Q: How does a small protein grip a site where a greasy patch lies beside loops of mixed positive and negative charge? The target is a dienelactone hydrolase domain-containing protein from Agaricomycetes, and the binder has 69 residues.

Target: MSFCKDCVQGVRHEGEAQGTLMSIGGVACYVATPTIDYPKDKVILFLPDVFGIQLINAKLLADDFAINGFKVIAIDYFNGDSLPAGAMSSPSFDLKAWFAKHGSEQTRPSLDKVIAALKEEGVTKFGATGYCFGGRYTFDLAFENVIQCSVISHPSLLKVPDDLQTYFIKSQAPLLINSCEFDERFPAEAQAKADEIFGDGKFAPGYKREYFPGCTHGFAVRGDITKPLIKAGKEGSFKAAVEFFREHL

Starting binder: QIKTAYDLYDAVVAGEDPEKLKDIQPDKNFLIFVINYRIEELGPEKYTKEKRKNVKKSLKYIEEQEKKQ

Folding the sequences together gives this model.
């Protein structure tokens, strides 16, 4: 481990959640607060995958951003109804119905309430880190210039190229994409399209894409760290996100 | 017999005719979620080039059917 004071404090793979569950704007949130001095007018919105904020990996990841000096708000925009364990192997669980009940009409109002409450508390700059499902909402917020810096990891629900083109036209937020080898939602051709649209300085606010070989969808949050390439991807995507927020938020 | 999301994965990676999947009525987002989650769970070493080819075939078929809607 490097002792450089400007180096990113690495992601932890185990431990106890150190943040606080609380209500913001009437919505359940997991709040990770730095123990070092930090800008009180900035937050990172942590936009979880379908497993929500109850997942210990999500809580630990939020805590790790806080160790690096960012206040993090992880939002339960599933309102206590995140995807349960075992759903994928259950013949009695209606997975399609679950997705139908958790579209943007159900999730976006909760997100809006949290953001409004944070603005009333004096927050003026919002970053977002969206994982899988949360990548969609990161883009939606960026389309409206609600957030000033976007990080998406193994994003889901994006229409390529349409959403990338819309981001280019409408958003002023610098964009980091953490991408991987084994992701049927954001595969190599989608990654190449992102580089074509945003790369080579074409996107004036700033663009970066990281690529993590050997990694699967979910690697940034749930990656099996017993596999060396997946461990490197989990650690590397977190480091890239912290560096990107330090530069642009 | 396709009763679970895992059964759907098995049928798709085995290269079953996408027309036979209409009875379970998967949309593109649902299928992609199932495929990605199972690849994560089983490990990338189990997701062979042949399986990937079969997945692309089913996704393309479903995408074309959605355009007709």
């Amino acid at each position: 481990m490097s002792f450089c004071k400007d180096c990113v404090q690495g992601v932890r793979h185990e431990g106890e959640a150190q943040g606080t569950l609380m209500s913001i704007g009437g919505v359940a949130c997991y709040v990770a607060t730095p123990t070092i001095d930090y800008p009180k007018d900035k937050v990172i919105l942590f936009l979880p995958d379908v497993f929500g904020i109850q997942l210990i990996n999500a809580k630990l990841l939020a805590d790790d951003f806080a160790i690096n000096g960012f206040k993090v708000i992880a939002i339960d925009y599933f309102n206590g109804d995140s995807l349960p364990a075992g759903a994928m192997s259950s013949p009695s669980f209606d997975l399609k119905a679950w997705f139908a009940k958790h579209g943007s009409e159900q999730t976006r109002p909760s997100l809006d309430k949290v953001i409004a409450a944070l603005k009333e508390e004096g927050v003026t700059k919002f970053g977002a880190t969206g994982y899988c499902f949360g990548g969609r909402y990161t883009f939606d917020l960026a389309f409206e210039n609600v957030i000033q810096c976007s990080v998406i990891s193994h994003p889901s629900l994006l229409k390529v190229p349409d959403d990338l083109q819309t981001y280019f036209i409408k958003s002023q937020a610098p964009l980091l994409i953490n991408s991987c080898e084994f992701d049927e939602r954001f595969p190599a051709e989608a990654q190449a399209k992102a580089d074509e649209i945003f790369g080579d300085g074409k996107f004036a606010p700033g663009y970066k894409r990281e690529y993590f070989p050997g990694c699967t969808h979910g690697f940034a949050v749930r990656g099996d760290i017993t596999k060396p390439l997946i461990k490197a991807g989990k650690e590397g995507s977190f480091k890239a996100a912290v560096e990107f927020f330090r530069e642009h938020l | 017999q396709i009763k679970t999301a895992y059964d759907l994965y098995d049928a798709v990676v085995a290269g079953e005719d996408p027309e036979k999947l209409k009875d379970i009525q998967p949309d593109k987002n649902f299928l992609i979620f199932v495929i990605n989650y199972r690849i994560e769970e089983l490990g990338p070493e189990k997701y062979t080039k042949e399986k990937r080819k079969n997945v692309k075939k089913s996704l393309k078929y479903i995408e074309e059917q959605e355009k007709k809607q």

A: It has to suit both surfaces. The binder's third helix sets Phe33 against target Val50, Leu83, Met88, Leu95 and Phe99, and Asn36 beside target Asp183 and Glu184. All structures and changes in binding here are computed predictions, not measurements.

Q: Is combining the binder mutations Lys3Glu, Phe33Val and Leu59Tyr bad news for binding?

A: Yes, predicted binding is far worse, with no reliable placement on the target. Binder Lys3 and Leu59 only graze it, so losing the Phe33 ring is the likeliest cause, though nothing isolates that.

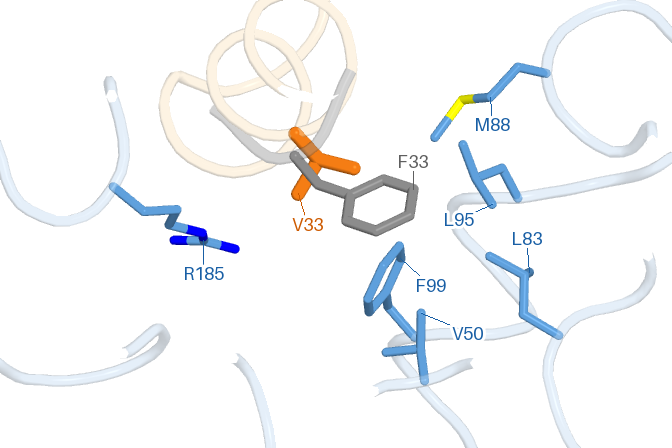
Phe33Val, with the old side chain gray, the new one orange, and target residues including Met88, Leu95 and Phe99 blue. These views use one predicted model apiece and draw its polar contacts as dashes; the text follows the consensus of the predictions, so the two can differ.

Q: Might the Thr4Ser variant bind more poorly?

A: Yes, far poorer binding is expected. In the binder's opening loop, Thr4 rests against target Ser89, Ser90 and Pro91. Serine only brushes them, suggesting that threonine's methyl group secures the fit.

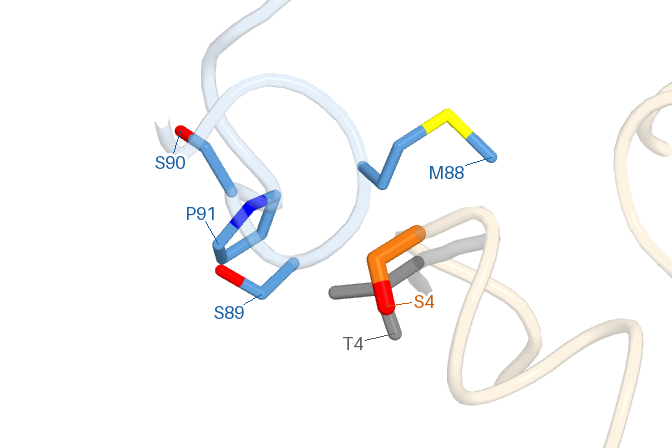
Thr4Ser beside target Met88, Ser89, Ser90 and Pro91.

Q: What is your verdict on Asn36Asp: help, hindrance or neither?

A: Neither, as modelled. Aspartate gains a salt bridge to target Arg185, but loses hydrogen bonds to target Asp183 and His217 and sits near Asp183's like charge. Binder Asn29 also loses its hydrogen bond to Arg185. These may cancel, and the starting design remains the current lead.

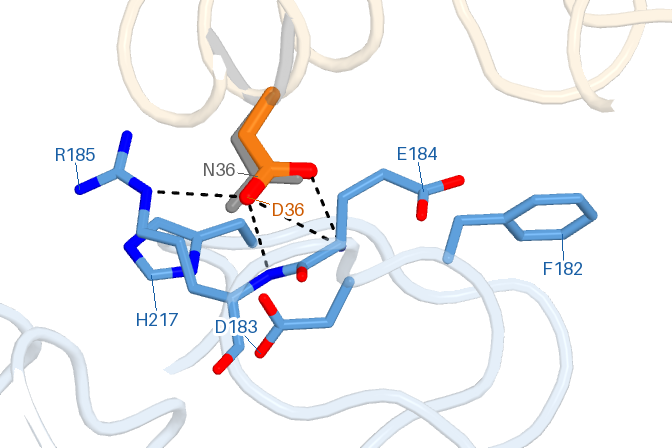
Asn36Asp among target Asp183, Glu184, Arg185 and His217.

Q: Does binding get worse or better with Arg52Ile?

A: Far worse, the prediction says. Arg52, in the binder's fourth helix, lies against target Phe182. Short, branched isoleucine may lack the reach, but there is no dependable complex to inspect.

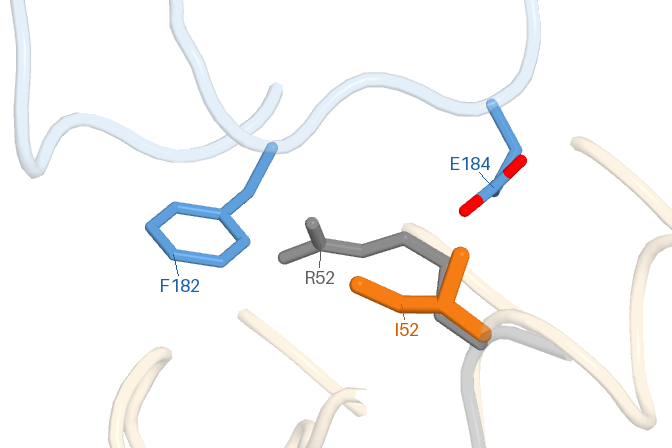
Arg52Ile overlaid on the earlier design's pose, near target Phe182 and Glu184.

Q: Will the target be bound less tightly after Thr4Phe?

A: Yes, much less tightly in the model, and the binder's position becomes uncertain. A phenyl ring may be too bulky where threonine meets target Ser89 through Pro91.

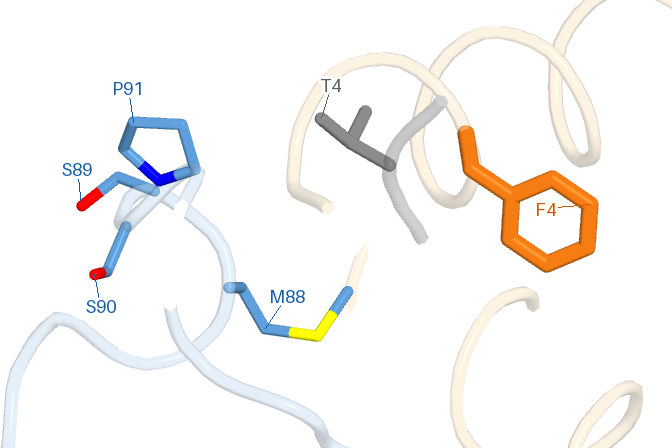
Thr4Phe beside target Met88 through Pro91.

Q: Is Thr4His bad news for binding?

A: Yes, a large loss is predicted, with no convincing arrangement to replace threonine's contacts. A polar ring fares like a greasy one, which points to shape.

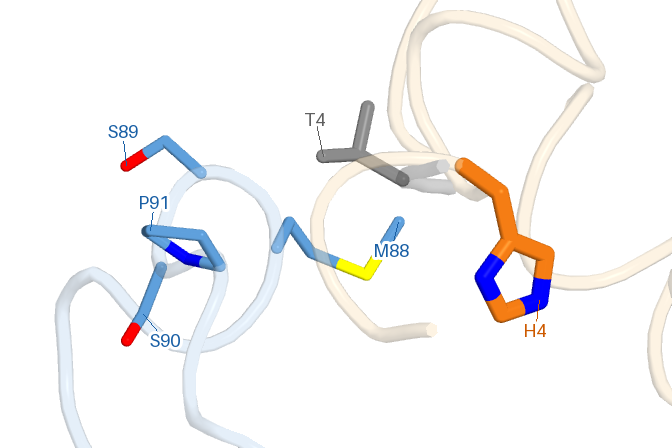
Thr4His beside target Met88 through Pro91.

Q: Might Ala5Gly, Ile32Lys and Lys56Arg together weaken binding?

A: Yes, far weaker binding is expected, without a trustworthy complex. Binder Ala5 touches target Met88, Ile32 lies along target Glu184 and Arg185, and Lys56 skims target Glu189. Glycine could loosen the first helix, or Lys32 repel Arg185; the effects cannot be separated.

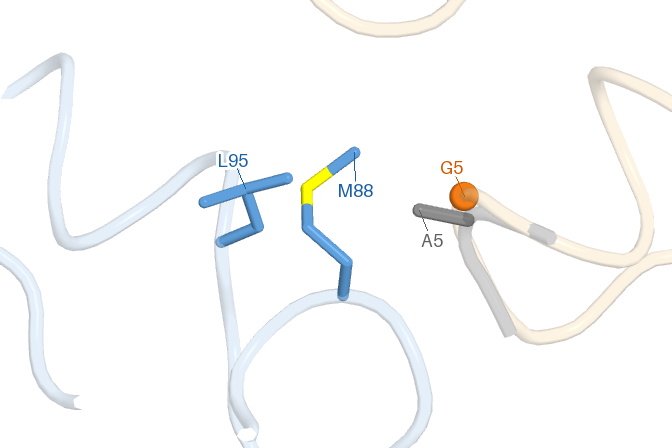
Ala5Gly overlaid on the earlier design's pose, near target Met88 and Leu95.

Q: Are Val34Leu, Asn36His and Glu45Tyr a help, a hindrance or neither?

A: A large predicted hindrance, leaving the docking unresolved. The original residues supply, respectively, packing on target Met88, hydrogen bonds to target Asp183 and His217, and a salt bridge to target Lys227. Disturbing any could matter.

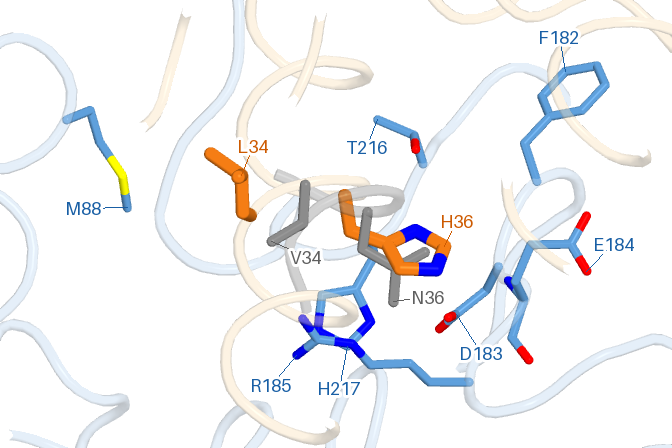
Asn36His and Val34Leu with target Met88, Asp183 and His217.

Q: Does Arg52Asn make binding worse or better?

A: Far worse, by prediction, with no settled binding position. Polar asparagine does no better than isoleucine at replacing the arginine against target Phe182, so length or positive charge may count.

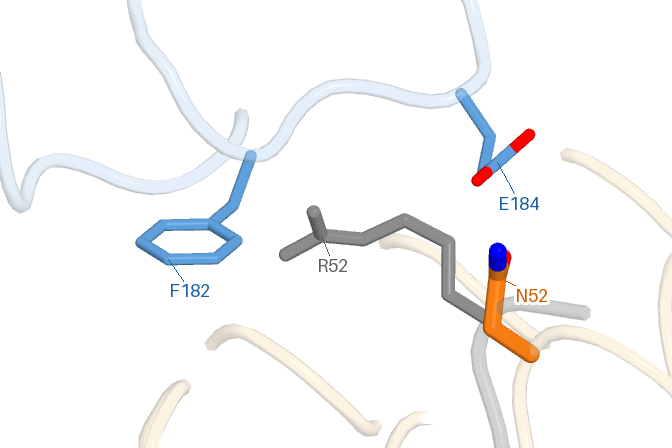
Arg52Asn near target Phe182 and Glu184.

Q: Will the target be held less tightly after Ile32Leu?

A: No, more tightly in the model, making this the current lead. Both isomers lie against target Glu184 and Arg185, and binder Val55 loses contact with Glu184, so contacts don't explain the gain. Leucine's greater preference for helices might.

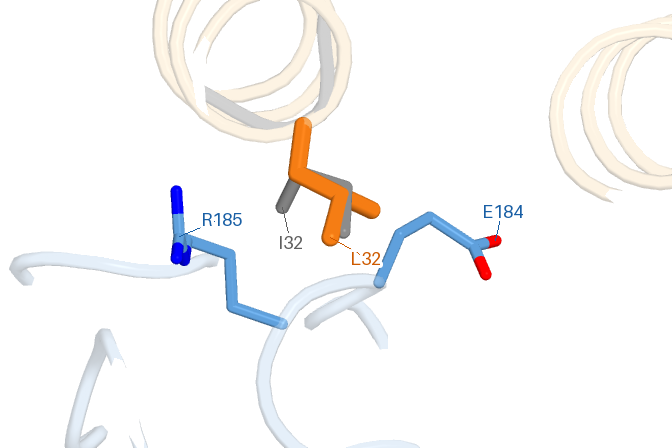
Ile32Leu against target Glu184 and Arg185.

Q: With Leu32 in place, is Asn36Asp bad news?

A: No, it is good news for predicted binding, and joins the current lead. Aspartate again pairs with target Arg185 and hydrogen-bonds to its backbone, despite nearby target Asp183. Much the same trade is neutral alongside Ile32, so the neighboring side chain seems to matter, though the contacts don't show how.

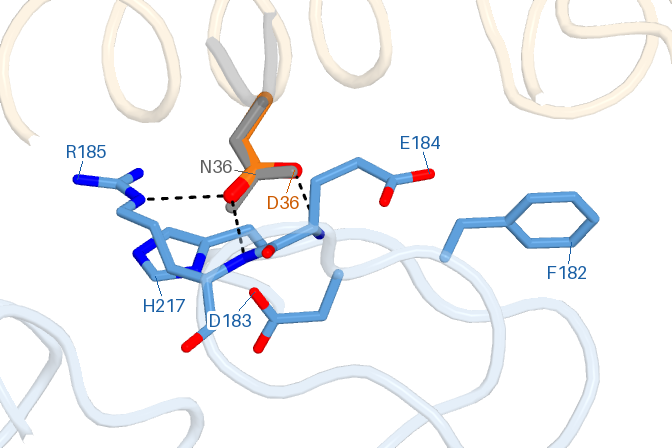
Asn36Asp with target Asp183, Glu184, Arg185 and His217.

Q: Might a variant with Glu40Asp, Gly43Ala and Arg52Ser bind more poorly?

A: Yes, far poorer binding is expected. Asp40 keeps the salt bridge to target Arg222, and binder position 43 still hardly reaches target Lys227. But Arg52's salt bridge to target Glu184, present in the current lead, becomes a hydrogen bond, and binder Glu45 loses its bridge to Lys227. Those lost charge pairs may be responsible.

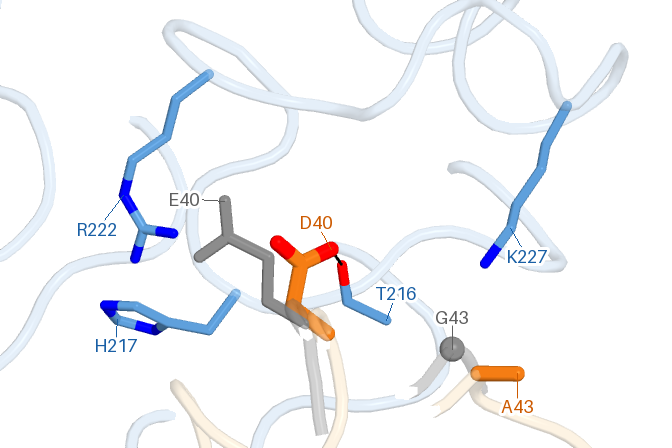
Glu40Asp and Gly43Ala near target Thr216, Arg222 and Lys227.

Q: What is your verdict on Ala5Tyr, Glu45Lys and Arg52Lys?

A: A predicted hindrance. Tyr5 hydrogen-bonds to the backbone of target Phe93 and Leu95, and Lys52 keeps the bridge to target Glu184. However, binder position 5 loses its backbone bond to target Met88, packing around Met88 thins, and the charge reversal in the binder's loop removes the pairing with target Lys227.

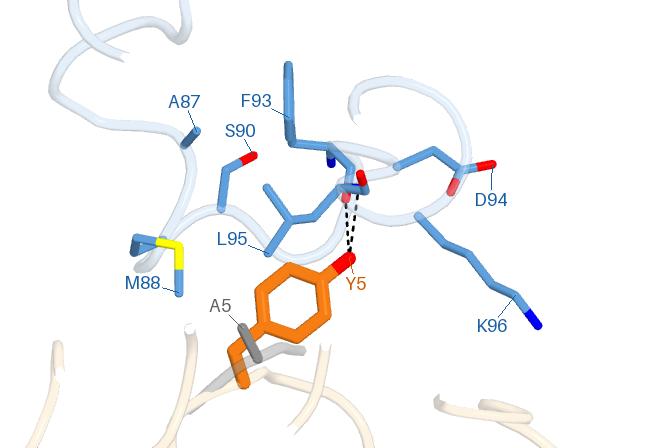
Ala5Tyr near target Met88, Phe93 and Leu95.

Q: Is binding worse or better with Ala5Tyr, Phe30Asp and Arg52Lys?

A: Better, as computed, and all three enter the current lead. Tyr5 keeps the backbone bond to target Met88 while reaching target Phe93 and Leu95. Asp30 gives up contact with target Phe99 for a salt bridge to target Lys96, and Lys52 pairs with target Glu184. The contrast with the previous variant could reflect gaining Asp30, keeping Glu45, or both.

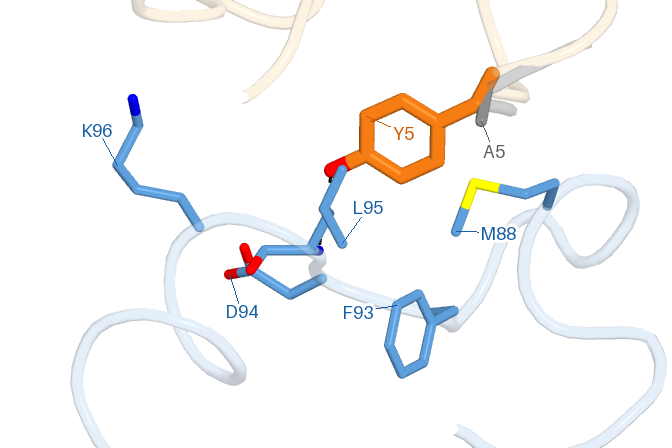
Ala5Tyr with target Met88, Phe93, Leu95 and Lys96.

Q: Will binding be less tight after Tyr5Lys, Asp30Phe and Asp36Gly?

A: Yes, less tight in the model. Lys5 loses tyrosine's packing against target Phe93 and Leu95, Phe30 cannot form the salt bridge to target Lys96, and Gly36 scarcely meets target Arg185. Each could contribute.

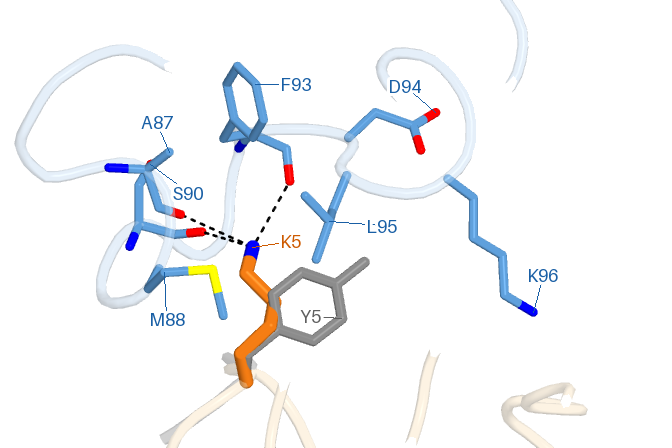
Tyr5Lys near target Met88, Ser90 and Phe93.

Q: Are Tyr5Asn, Phe33Trp and Glu40Thr bad news?

A: Yes, predicted binding is worse. Asn5 makes backbone hydrogen bonds but lacks the ring's packing, Trp33 loses target Leu83 and Met88, and Thr40 trades the bridge to target Arg222 for a hydrogen bond to target Thr216. Poorer coverage of the greasy patch is one plausible cause.

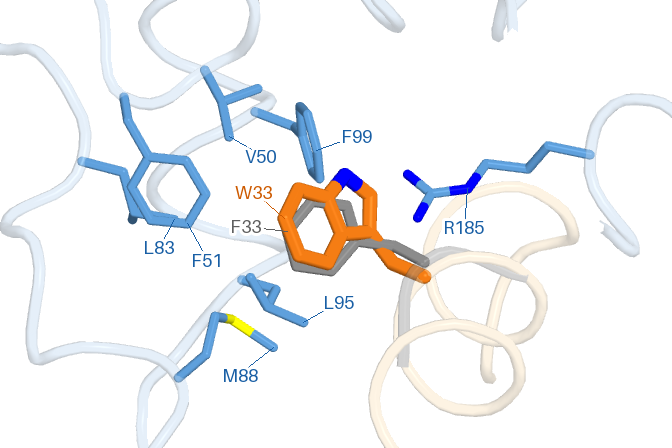
Phe33Trp among target Val50, Leu83, Met88, Leu95 and Phe99.

Q: Might the Glu40Tyr variant bind more poorly?

A: Yes, much poorer binding is expected. Tyrosine still touches and hydrogen-bonds to target Arg222 but cannot match its charge, and binder Asp30 loses its bridge to target Lys96. A neutral partner seems insufficient here.

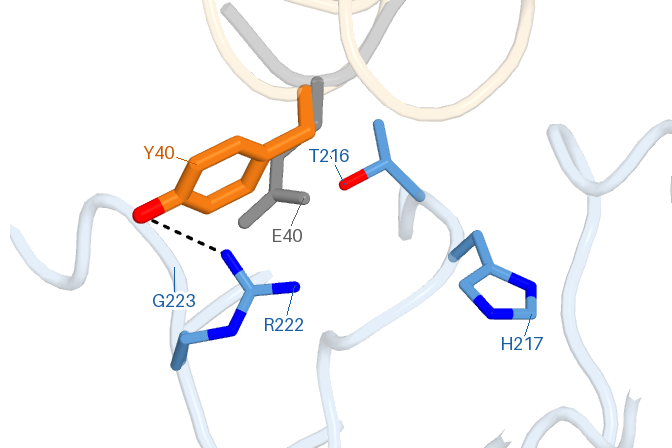
Glu40Tyr near target Thr216, His217 and Arg222.

Q: Which design is best overall?

A: The one carrying Ala5Tyr, Phe30Asp, Ile32Leu, Asn36Asp and Arg52Lys. It is predicted to bind far better than the start, with a confidently modelled interface.

Its sequence: QIKTYYDLYDAVVAGEDPEKLKDIQPDKNDLLFVIDYRIEELGPEKYTKEKKKNVKKSLKYIEEQEKKQ

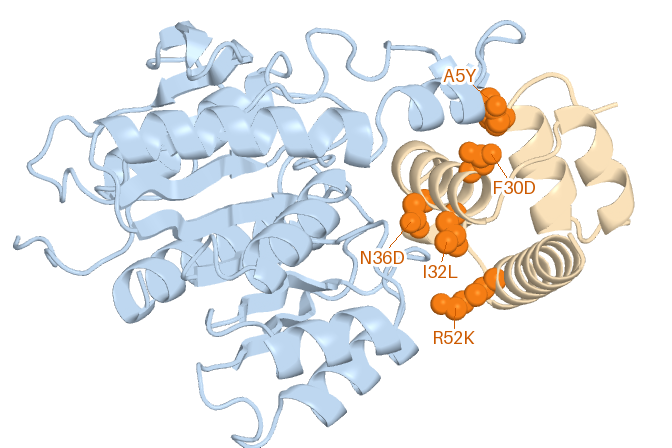
The final complex, with the target pale blue, the binder pale orange and side chains that differ from the start as orange spheres.

Q: What does this target want from a binder?

A: Around the greasy patch, the predictions favor Thr4 against target Ser89 through Pro91, backbone hydrogen bonds from binder positions 5 and 6 to target Met88, and cover from binder Tyr5, Phe33 and Tyr37. Leucine is preferred over isoleucine at binder position 32.

Elsewhere they favor complementary charges: binder Asp30, Asp36, Glu40 and Glu45 facing target Lys96, Arg185, Arg222 and Lys227, respectively, and a long, positive side chain at 52 facing target Glu184. Asp36's benefit appears only once Leu32 is present.

They disfavor serine or rings at binder position 4, short neutral residues at 52, and tyrosine at 40. Resizing Phe33 or reversing Glu45's charge also looks risky, although that evidence, like the support for Tyr5 and Asp30, comes only from combined mutations.